How a Small Helical Binder Engages Paenibacillus DinB, One Change at a Time

The starting design is a 72-residue minibinder aimed at the damage-inducible protein DinB from Paenibacillus. It lays its second and third helices, and the loop between them, against a groove on the target. The groove has a greasy floor of valine, tryptophan and methionine, a rim of histidines and glutamines, and a loop with an exposed tyrosine on the far side. Everything reported here, structures and outcomes alike, is a model's prediction; nothing was measured at the bench.

Target sequence: MTTPVTMYHFHAWATQTIIDRLKELPVELYTQEIQSSSFASLSRALAHIYLVDVVWLDILNGKDMMESMTARHEMQQQIESKSLSEMEALFKELTLKYLTFFGEQPDLEKTILLDNPYADSRDIRLSQIVFQVVNHGTYHRGNITTMLRQTGHASTMTEYALFWYQEDAAPLGTAASF

Starting design: MKKLTREELIEKVAKIYGQKPSDFTPEEREEVLYVIDTMEAFGVNPDSATDEQLDKALAISPSLRERLKAKQ

Predicted complex (target, then binder):
């Protein structure tokens, strides 16, 4: 398993760990409006991570960034309205799509042209896109842990170093490590 | 580089289309801020974005962009 794929497994584990924590909390908290936070609610934060992950997978599969972003923006309210259990299922489905991509693309150091509507087009390695997915998720998982604290709830730990001590328990690389 | 408040970002966008912040409904303001905040995920800091970058970001919601342009 290459380093980019290991980092993606971390991302999936960390996101599931956040979801598991949210399941322990009152169901009304998920959609509760939270003042003075990066997102209006936990559901909006989690939906944002999901939708950006979908756009990056589209780009990895060769889809135009602006087309993908436009289509996913149209889905924003629908995704924000999903229950936590529906979002969990969507993230698990998306993880399988990423893993399928990694199985079909043996060389993640391959360079593509990223045609970015917001910035200059540039060459980028597929592994750098995977690192962006992981880093973006980590950034907003940090926002979620702050939002939990703002509402009077303990957060949960999703540090990459914690993941190192859990990865060794998955001897055959089965889905059990998600 | 100056960090921009939410209100300053709205003012910046309104100016692009020849509008005032008061011309935007509260719902339109929230939509604009969401689109701009998404720019970070794709490598652009909204605090330093050019007018062209901001206008291009709003193109992901053509209906919003058209509504903002049509205000007088």
């Amino acid at each position: 398993m290459t380093t980019p794929v290991t980092m993606y497994h971390f991302h999936a584990w960390a996101t599931q760990t956040i979801i598991d924590r949210l399941k322990e909390l009152p169901v009304e908290l998920y959609t509760q409006e939270i003042q003075s936070s990066s997102f209006a609610s936990l559901s909006r934060a989690l939906a944002h991570i999901y939708l950006v992950d979908v756009v990056w997978l589209d780009i990895l599969n060769g889809k135009d960034m602006m087309e993908s972003m436009t289509a996913r923006h149209e889905m924003q309210q629908q995704i924000e309205s999903k229950s936590l259990s529906e979002m969990e299922a969507l993230f698990k489905e998306l993880t399988l799509k990423y893993l399928t991509f990694f199985g079909e693309q043996p060389d993640l150091e391959k360079t593509i042209l990223l045609d970015n509507p917001y910035a200059d087009s540039r060459d980028i390695r597929l592994s750098q896109i995977v690192f962006q997915v992981v880093n973006h998720g980590t950034y907003h998982r940090g926002n979620i842990t702050t939002m939990l604290r703002q509402t009077g709830h303990a957060s949960t730990m999703t540090e990459y170093a914690l993941f190192w001590y859990q990865e060794d328990a998955a001897p055959l690389g089965t889905a059990a490590s998600f | 580089m100056k960090k921009l408040t939410r209100e300053e970002l709205i003012e910046k966008v309104a100016k692009i289309y020849g509008q005032k912040p008061s011309d935007f409904t509260p719902e339109e303001r929230e939509e604009v801020l969401y689109v701009i905040d998404t720019m970070e995920a794709f490598g652009v800091n909204p605090d330093s974005a050019t007018d062209e970058q901001l206008d291009k970001a709003l193109a992901i919601s053509p209906s919003l962009r058209e509504r903002l342009k049509a205000k007088q």

In the starting model, F42 near the end of the binder's helix 2 is the central anchor. Its ring packs against the target's V52, V55, W56, M65 and M69, while its backbone hydrogen-bonds to N116. Nearby, the binder's Y34 hydrogen-bonds to the target's H48 and packs on Q76, and A41 nestles against V52 and H136, with a backbone hydrogen bond to Q132. From the loop and helix 3, V44 and A57 pack on the target's Y118, Q53 hydrogen-bonds to the backbone of that same tyrosine, I60 covers M69 and H73, and S61 rests on H73. This design is the first template.

The first variant carries F42→D + Q53→R. It replaces the anchor ring in helix 2 and the helix 3 side chain that hydrogen-bonds to the backbone of the target's Y118. For binding to the target, F42→D + Q53→R is predicted to be strongly detrimental. The model no longer places the binder reliably, so there are no new contacts to read. A likely reason is that aspartate puts a negative charge where the target offers a greasy surface, though the pair doesn't separate the two effects. The template stays as it was.

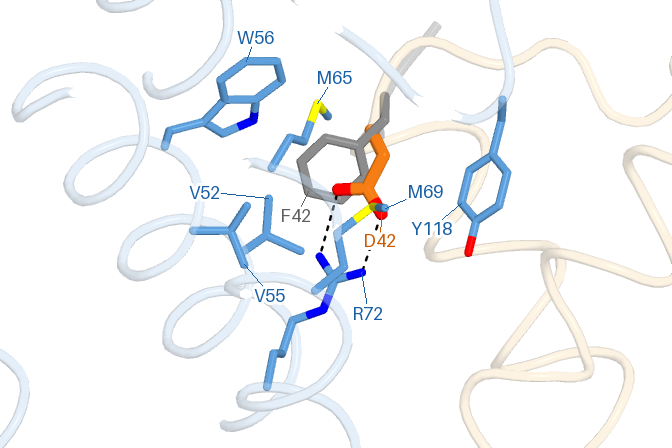
Close-up of F42→D, with the old side chain in gray, the new one in orange and the target's V52, V55, W56, M65, M69, R72 and Y118 in blue. Throughout, dashed lines are the polar contacts of just the one model drawn; the text follows the consensus of the predictions, so the two can differ.

Next comes F42→L + K56→A, again on the starting design. F42 is the same anchor; K56, on helix 3, only grazes the target's M66, P117 and Y118. Grafting F42→L + K56→A onto the template is predicted to loosen its grip on the target by a wide margin. Again the model settles on no dependable placement. Leucine is greasy but smaller than phenylalanine and has no ring, so it may fill the groove poorly; the lost lysine could also contribute. The starting design remains the template.

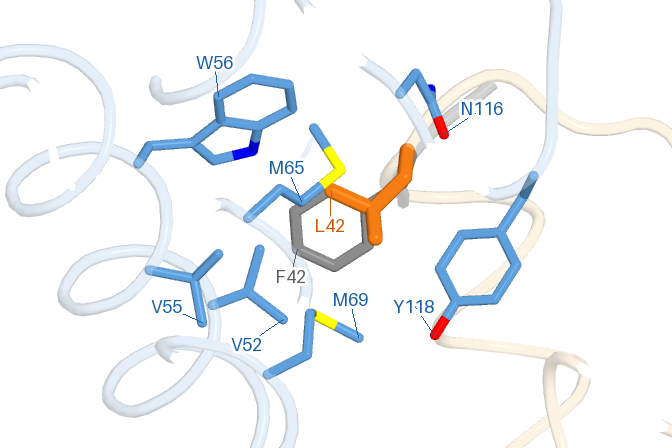
Close-up of F42→L beside the target's V52, V55, W56, M65, M69, N116 and Y118.

The variant E40→R + K56→D swaps charges at two lightly engaged positions. E40, on helix 2, has only a glancing contact with the target's Y139, and K56 lies loosely over M66, P117 and Y118. On the matter of E40→R + K56→D, predicted binding is essentially unaffected. R40 makes no lasting contact, and D56 grazes the same three target residues as the lysine did. With so little touching at either position, a change of charge probably has little to act on. The template is unchanged.

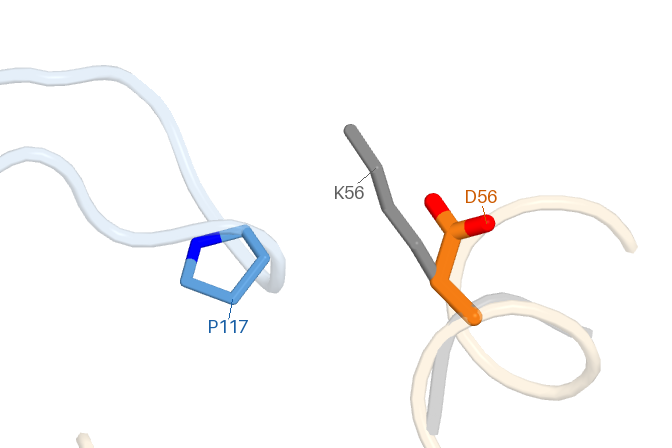
Close-up of K56→D beside the target's P117.

I60→L is tested alone. I60 sits on helix 3 and packs on the target's M69 and H73. For binding to the target, I60→L is predicted to be neutral. L60 keeps its hold on M69 but trades H73 for Y118. The two side chains are equally greasy and equal in size, which probably explains why one substitutes for the other so easily. With no gain, the isoleucine stays.

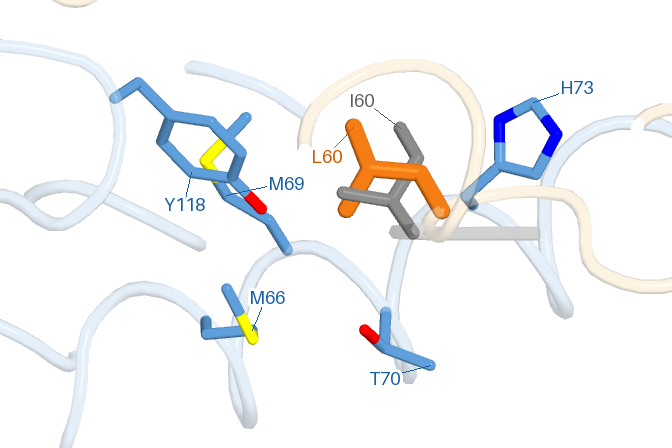
Close-up of I60→L beside the target's M66, M69, T70, H73 and Y118.

K56→S + A57→G trims two neighbors on helix 3: the loosely placed K56, and A57, which packs on the target's Y118. Grafting K56→S + A57→G onto the template is predicted to leave its grip on the target about the same. S56 keeps the lysine's light contacts, and G57 now only grazes Y118, but the binder's M39 moves into contact with that tyrosine. That new contact may make up for the lost methyl group. The template carries on without either substitution.

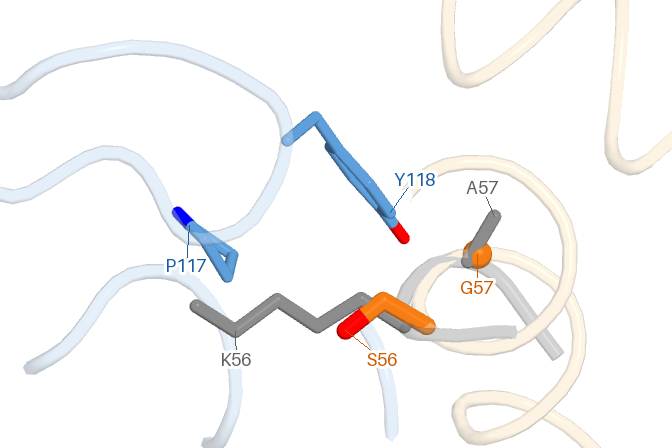
Close-up of K56→S and A57→G beside the target's P117 and Y118.

Y34→F + F42→R changes two helix 2 residues. Y34 holds the target's H48 by a hydrogen bond and packs on Q76, and F42 is the anchor in the greasy groove. On the matter of Y34→F + F42→R, predicted binding suffers badly. The model gives no trustworthy position for either new side chain. Arginine brings a positive charge to a surface of valine, tryptophan and methionine, a plausible cause, but Y34→F also removes the hydroxyl, and the two can't be told apart here. The template still stands.

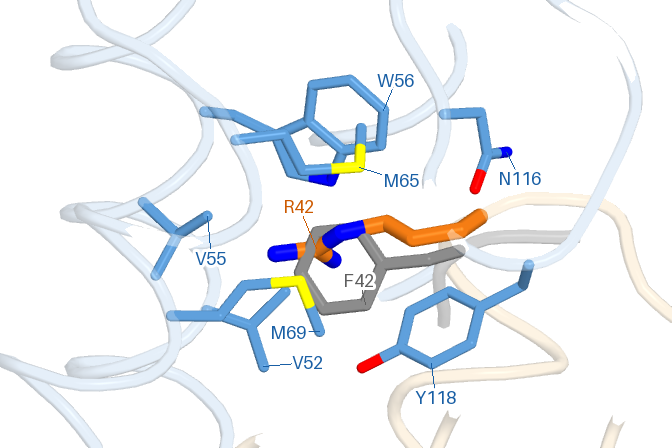
Close-up of F42→R beside the target's V52, V55, W56, M65, M69, N116 and Y118.

E28→D + T38→S makes two conservative changes on helix 2. E28 has no steady contact with the target, and T38 just brushes H48. For binding to the target, E28→D + T38→S is predicted to be beneficial. D28 still touches nothing and S38 still only brushes H48. The differences appear elsewhere: the binder's E30 now forms a salt bridge with the target's R44, and M39 packs on Y118. Perhaps the small changes let helix 2 settle slightly differently, but the contacts don't show how, or which substitution matters. This variant becomes the template.

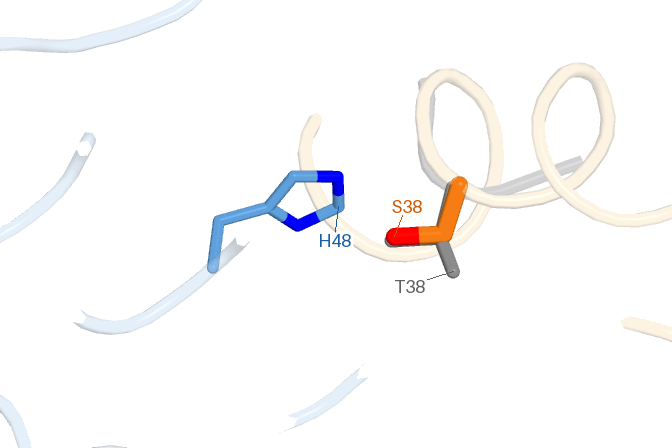
Close-up of T38→S beside the target's H48.

On the new template, V35→L enlarges a helix 2 side chain that barely reaches the target's H73. Grafting V35→L onto the template is predicted to improve its grip on the target. L35 now packs on H73, and K56 packs on Y118, while F42 gives up V52 and A57 gives up Y118. The longer leucine probably covers the histidine better than valine could. V35→L is carried forward.

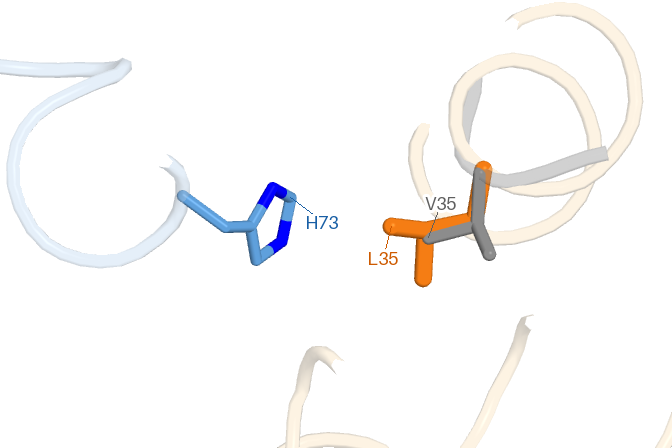
Close-up of V35→L beside the target's H73.

E30→D + S61→F is built on that design. E30, on helix 2, holds the target's R44 in a salt bridge, and S61, in the loop after helix 3, lightly touches H73. On the matter of E30→D + S61→F, predicted binding suffers greatly. D30 only grazes R44, whereas F61 packs on H73, F42 regains V52 and I60 reaches Y118. Aspartate is shorter than glutamate, which may weaken the salt bridge, but that seems a small cause for so large a drop, and the added packing points the other way. The template keeps E30 and S61.

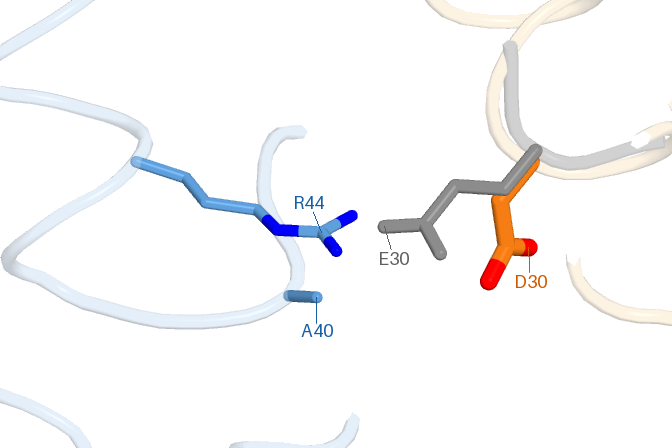
Close-up of E30→D beside the target's A40 and R44.

Q53→E is tried alone, at the helix 3 residue that hydrogen-bonds to the backbone of the target's Y118. For binding to the target, Q53→E is predicted to be detrimental. E53 loses that hydrogen bond and only grazes Y118. F42, A57 and I60 each pick up a packing contact, while K56 drops its own on Y118. Replacing a neutral amide with a negative charge probably costs the bond, and the extra packing doesn't make up for it. Q53 stays.

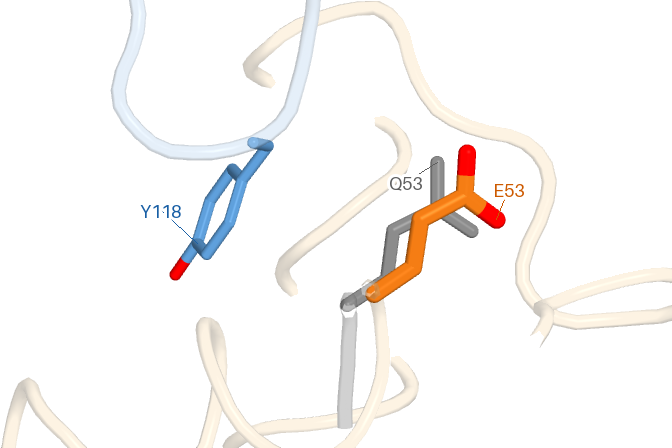
Close-up of Q53→E beside the target's Y118.

L35→A + Q53→R pairs a shortened side chain at position 35, where leucine packs on the target's H73, with a longer, charged one at position 53. Grafting L35→A + Q53→R onto the template is predicted to loosen its grip on the target severely. R53 looks well placed: it keeps the bond to the backbone of Y118, packs on that residue and adds a salt bridge with D120. A35, however, touches nothing steadily, and the binder's E31 loses its hold on H73. The loss of greasy cover over H73 is the likelier cause, though the pair leaves it unproven. The template is retained.

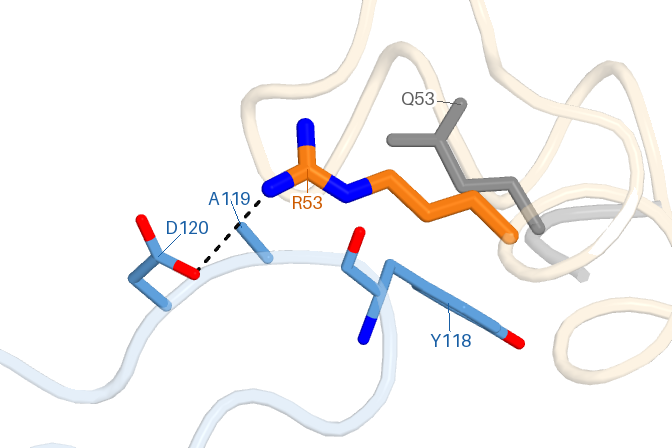
Close-up of Q53→R beside the target's Y118, A119 and D120.

E30→D + E31→Q alters two adjacent acids on helix 2. E30 forms the salt bridge with the target's R44, and E31 hydrogen-bonds to H73 and packs on it. On the matter of E30→D + E31→Q, predicted binding is about the same. This time D30 keeps the salt bridge, and Q31 hydrogen-bonds to Q76 instead of H73. One polar contact seems to stand in for another. The result also makes E30→D a less likely culprit in its earlier pairing with S61→F, without settling the matter. The template doesn't move.

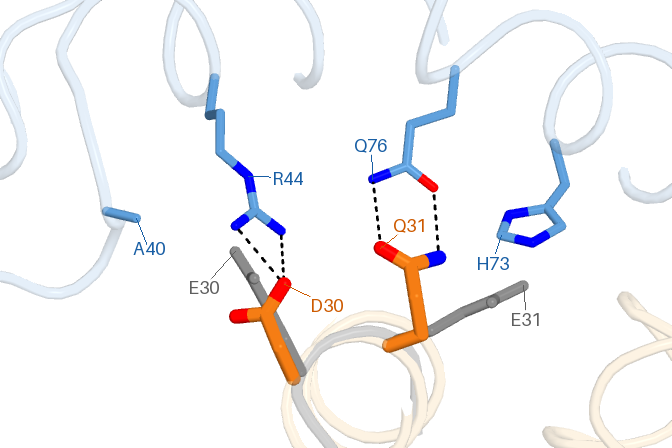
Close-up of E30→D and E31→Q beside the target's A40, R44, H73 and Q76.

V44→T + I60→T makes two greasy positions more polar. V44, in the loop between helices 2 and 3, packs on the target's Y118, and I60 now packs on M66, M69 and H73. For binding to the target, V44→T + I60→T is predicted to be highly detrimental. T44 keeps its packing and adds a hydrogen bond to the backbone of Y118; T60 keeps the two methionines but loses H73. Threonine's hydroxyl is probably a poor match for the methionines, yet the size of the drop exceeds what the contacts explain. Both original residues stay.

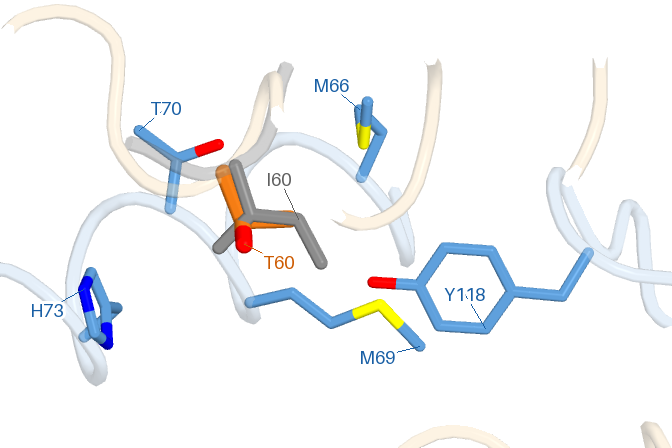
Close-up of I60→T beside the target's M66, M69, T70, H73 and Y118.

F42→L + I60→M returns to the anchor, which in this template packs on the target's V55, W56, M65, M69 and Y118, and pairs it with I60. Grafting F42→L + I60→M onto the template is predicted to loosen its grip on the target. L42 keeps most of the packing and the backbone bond to N116 but loses V55. M60 holds M69 and takes up Y118 in place of M66 and H73, and Y34 swaps its bond with H48 for one with Q76. The smaller leucine probably covers less of the groove, though M60 may share the blame. The template remains in place.

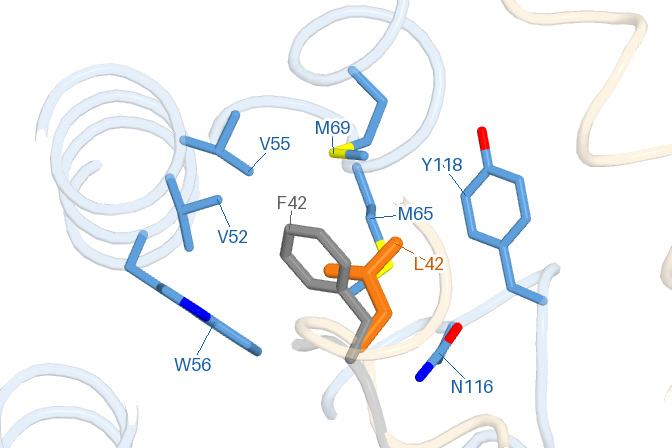
Close-up of F42→L beside the target's V52, V55, W56, M65, M69, N116 and Y118.

Q19→V + E40→A touches two residues with almost no part in the interface. Q19, in a loop, has no steady contact with the target, and E40 only grazes Y139. On the matter of Q19→V + E40→A, predicted binding improves. Neither new side chain touches the target steadily, and two contacts even disappear, A41 with V52 and I60 with M66. The contacts therefore don't explain the gain; an effect on the binder's own fold is possible. The pair is adopted into the template.

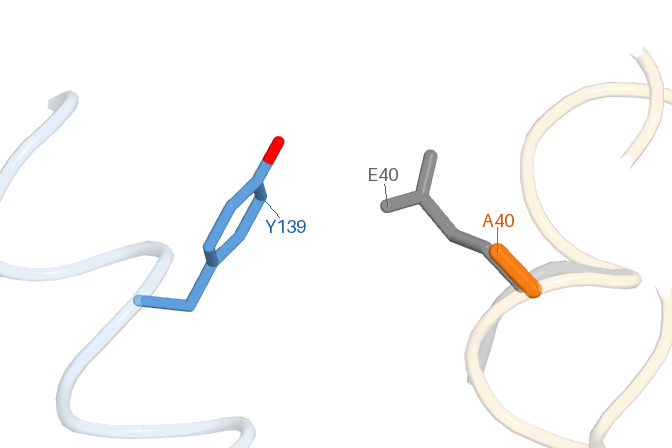
Close-up of E40→A beside the target's Y139.

Q53→N + I60→M works on helix 3 of the updated design, where Q53 bonds to the backbone of the target's Y118 and I60 packs on M69, H73 and Y118. For binding to the target, Q53→N + I60→M is predicted to be detrimental. N53 keeps the hydrogen bond, and M60 gathers M66 and P117 but releases H73. Methionine is more flexible than isoleucine, so holding it in place may cost more, but the contacts alone don't account for the loss. The template keeps Q53 and I60.

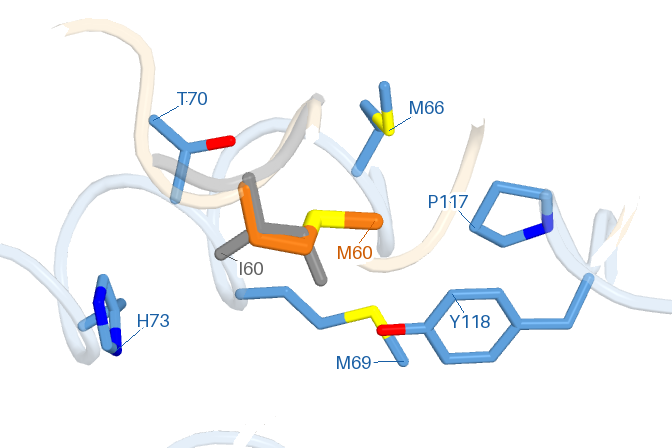
Close-up of I60→M beside the target's M66, M69, T70, H73, P117 and Y118.

A41→Q, tested alone, enlarges a small helix 2 residue whose backbone hydrogen-bonds to the target's Q132. Grafting A41→Q onto the template is predicted to loosen its grip on the target. On paper the interface grows: Q41 keeps the backbone bond, adds a hydrogen bond to H48 and packs on V52 and H136. The contacts don't explain the loss; a long polar side chain may simply be costly to fit there. Alanine stays.

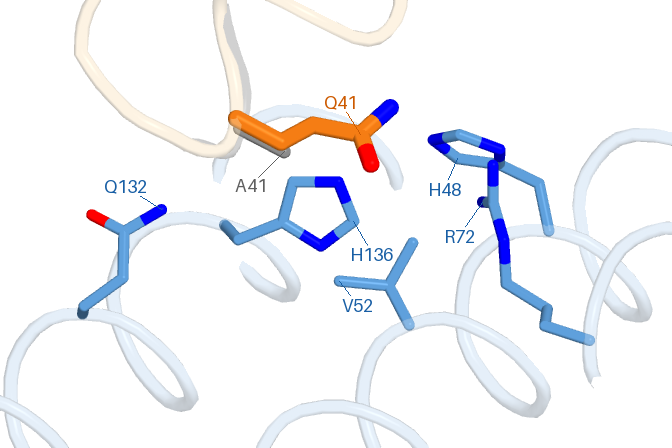
Close-up of A41→Q beside the target's H48, V52, R72, Q132 and H136.

L35→K, also alone, exchanges the leucine that packs on the target's H73 for a charged side chain. On the matter of L35→K, predicted binding suffers. K35 still packs on H73 and hydrogen-bonds to both H73 and Q76, but E31 loses its bond and packing with H73. Lysine's charge probably makes it a worse cover for this spot than leucine, whatever bonds it gains. The template is unchanged.

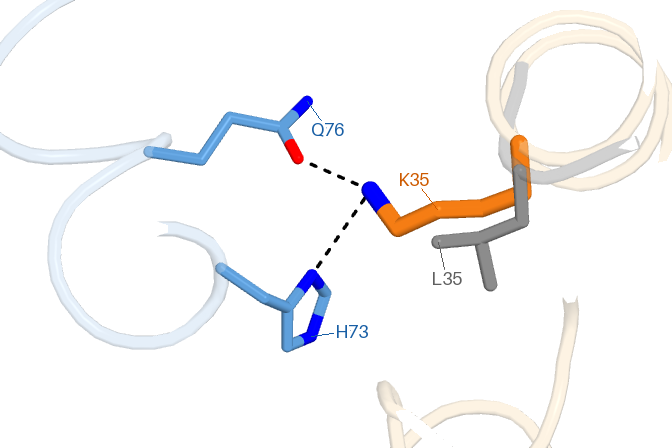
Close-up of L35→K beside the target's H73 and Q76.

The overall best is therefore the variant that brought in Q19→V + E40→A, which also carries E28→D, T38→S and V35→L. It is predicted to bind far better than the starting design.

Final design: MKKLTREELIEKVAKIYGVKPSDFTPEDREEVLYLIDSMAAFGVNPDSATDEQLDKALAISPSLRERLKAKQ

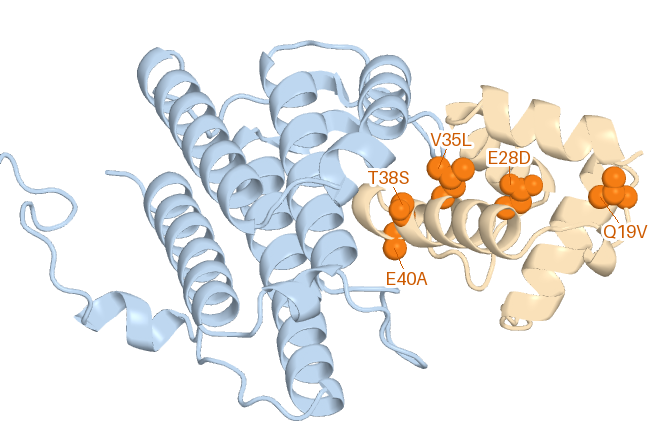
The whole final complex, with the target in pale blue, the binder in pale orange and the side chains that differ from the start shown as orange spheres.

What do the predictions favor against this target? Above all, a large aromatic side chain at position 42, set into the groove of V55, W56, M65 and M69. Aspartate, arginine and leucine there all appear in losing variants, though always with a partner. Position 35 favors leucine over H73: it beats valine and lysine in single substitutions, and alanine fares badly in a pair. Position 60 favors a branched greasy residue, with isoleucine and leucine equivalent; methionine and threonine appear only in losing pairs. Position 53 favors glutamine, bonded to the backbone of Y118. Glutamate alone is worse, and asparagine and arginine lose in company even when they keep that bond. Position 41 favors a small residue such as alanine.

Some positions are more forgiving. Together, aspartate at 30 and glutamine at 31 are tolerated, so the polar rim near R44, H73 and Q76 seems to accept more than one arrangement. Position 56 tolerates serine or aspartate in neutral pairs. The things to avoid are charge in the greasy groove, polar or charged replacements for the leucine over H73, and, more tentatively, a bulky ring at position 61. Counting contacts is not enough: several variants gain them and are still predicted to bind less well, while changes away from the interface can help.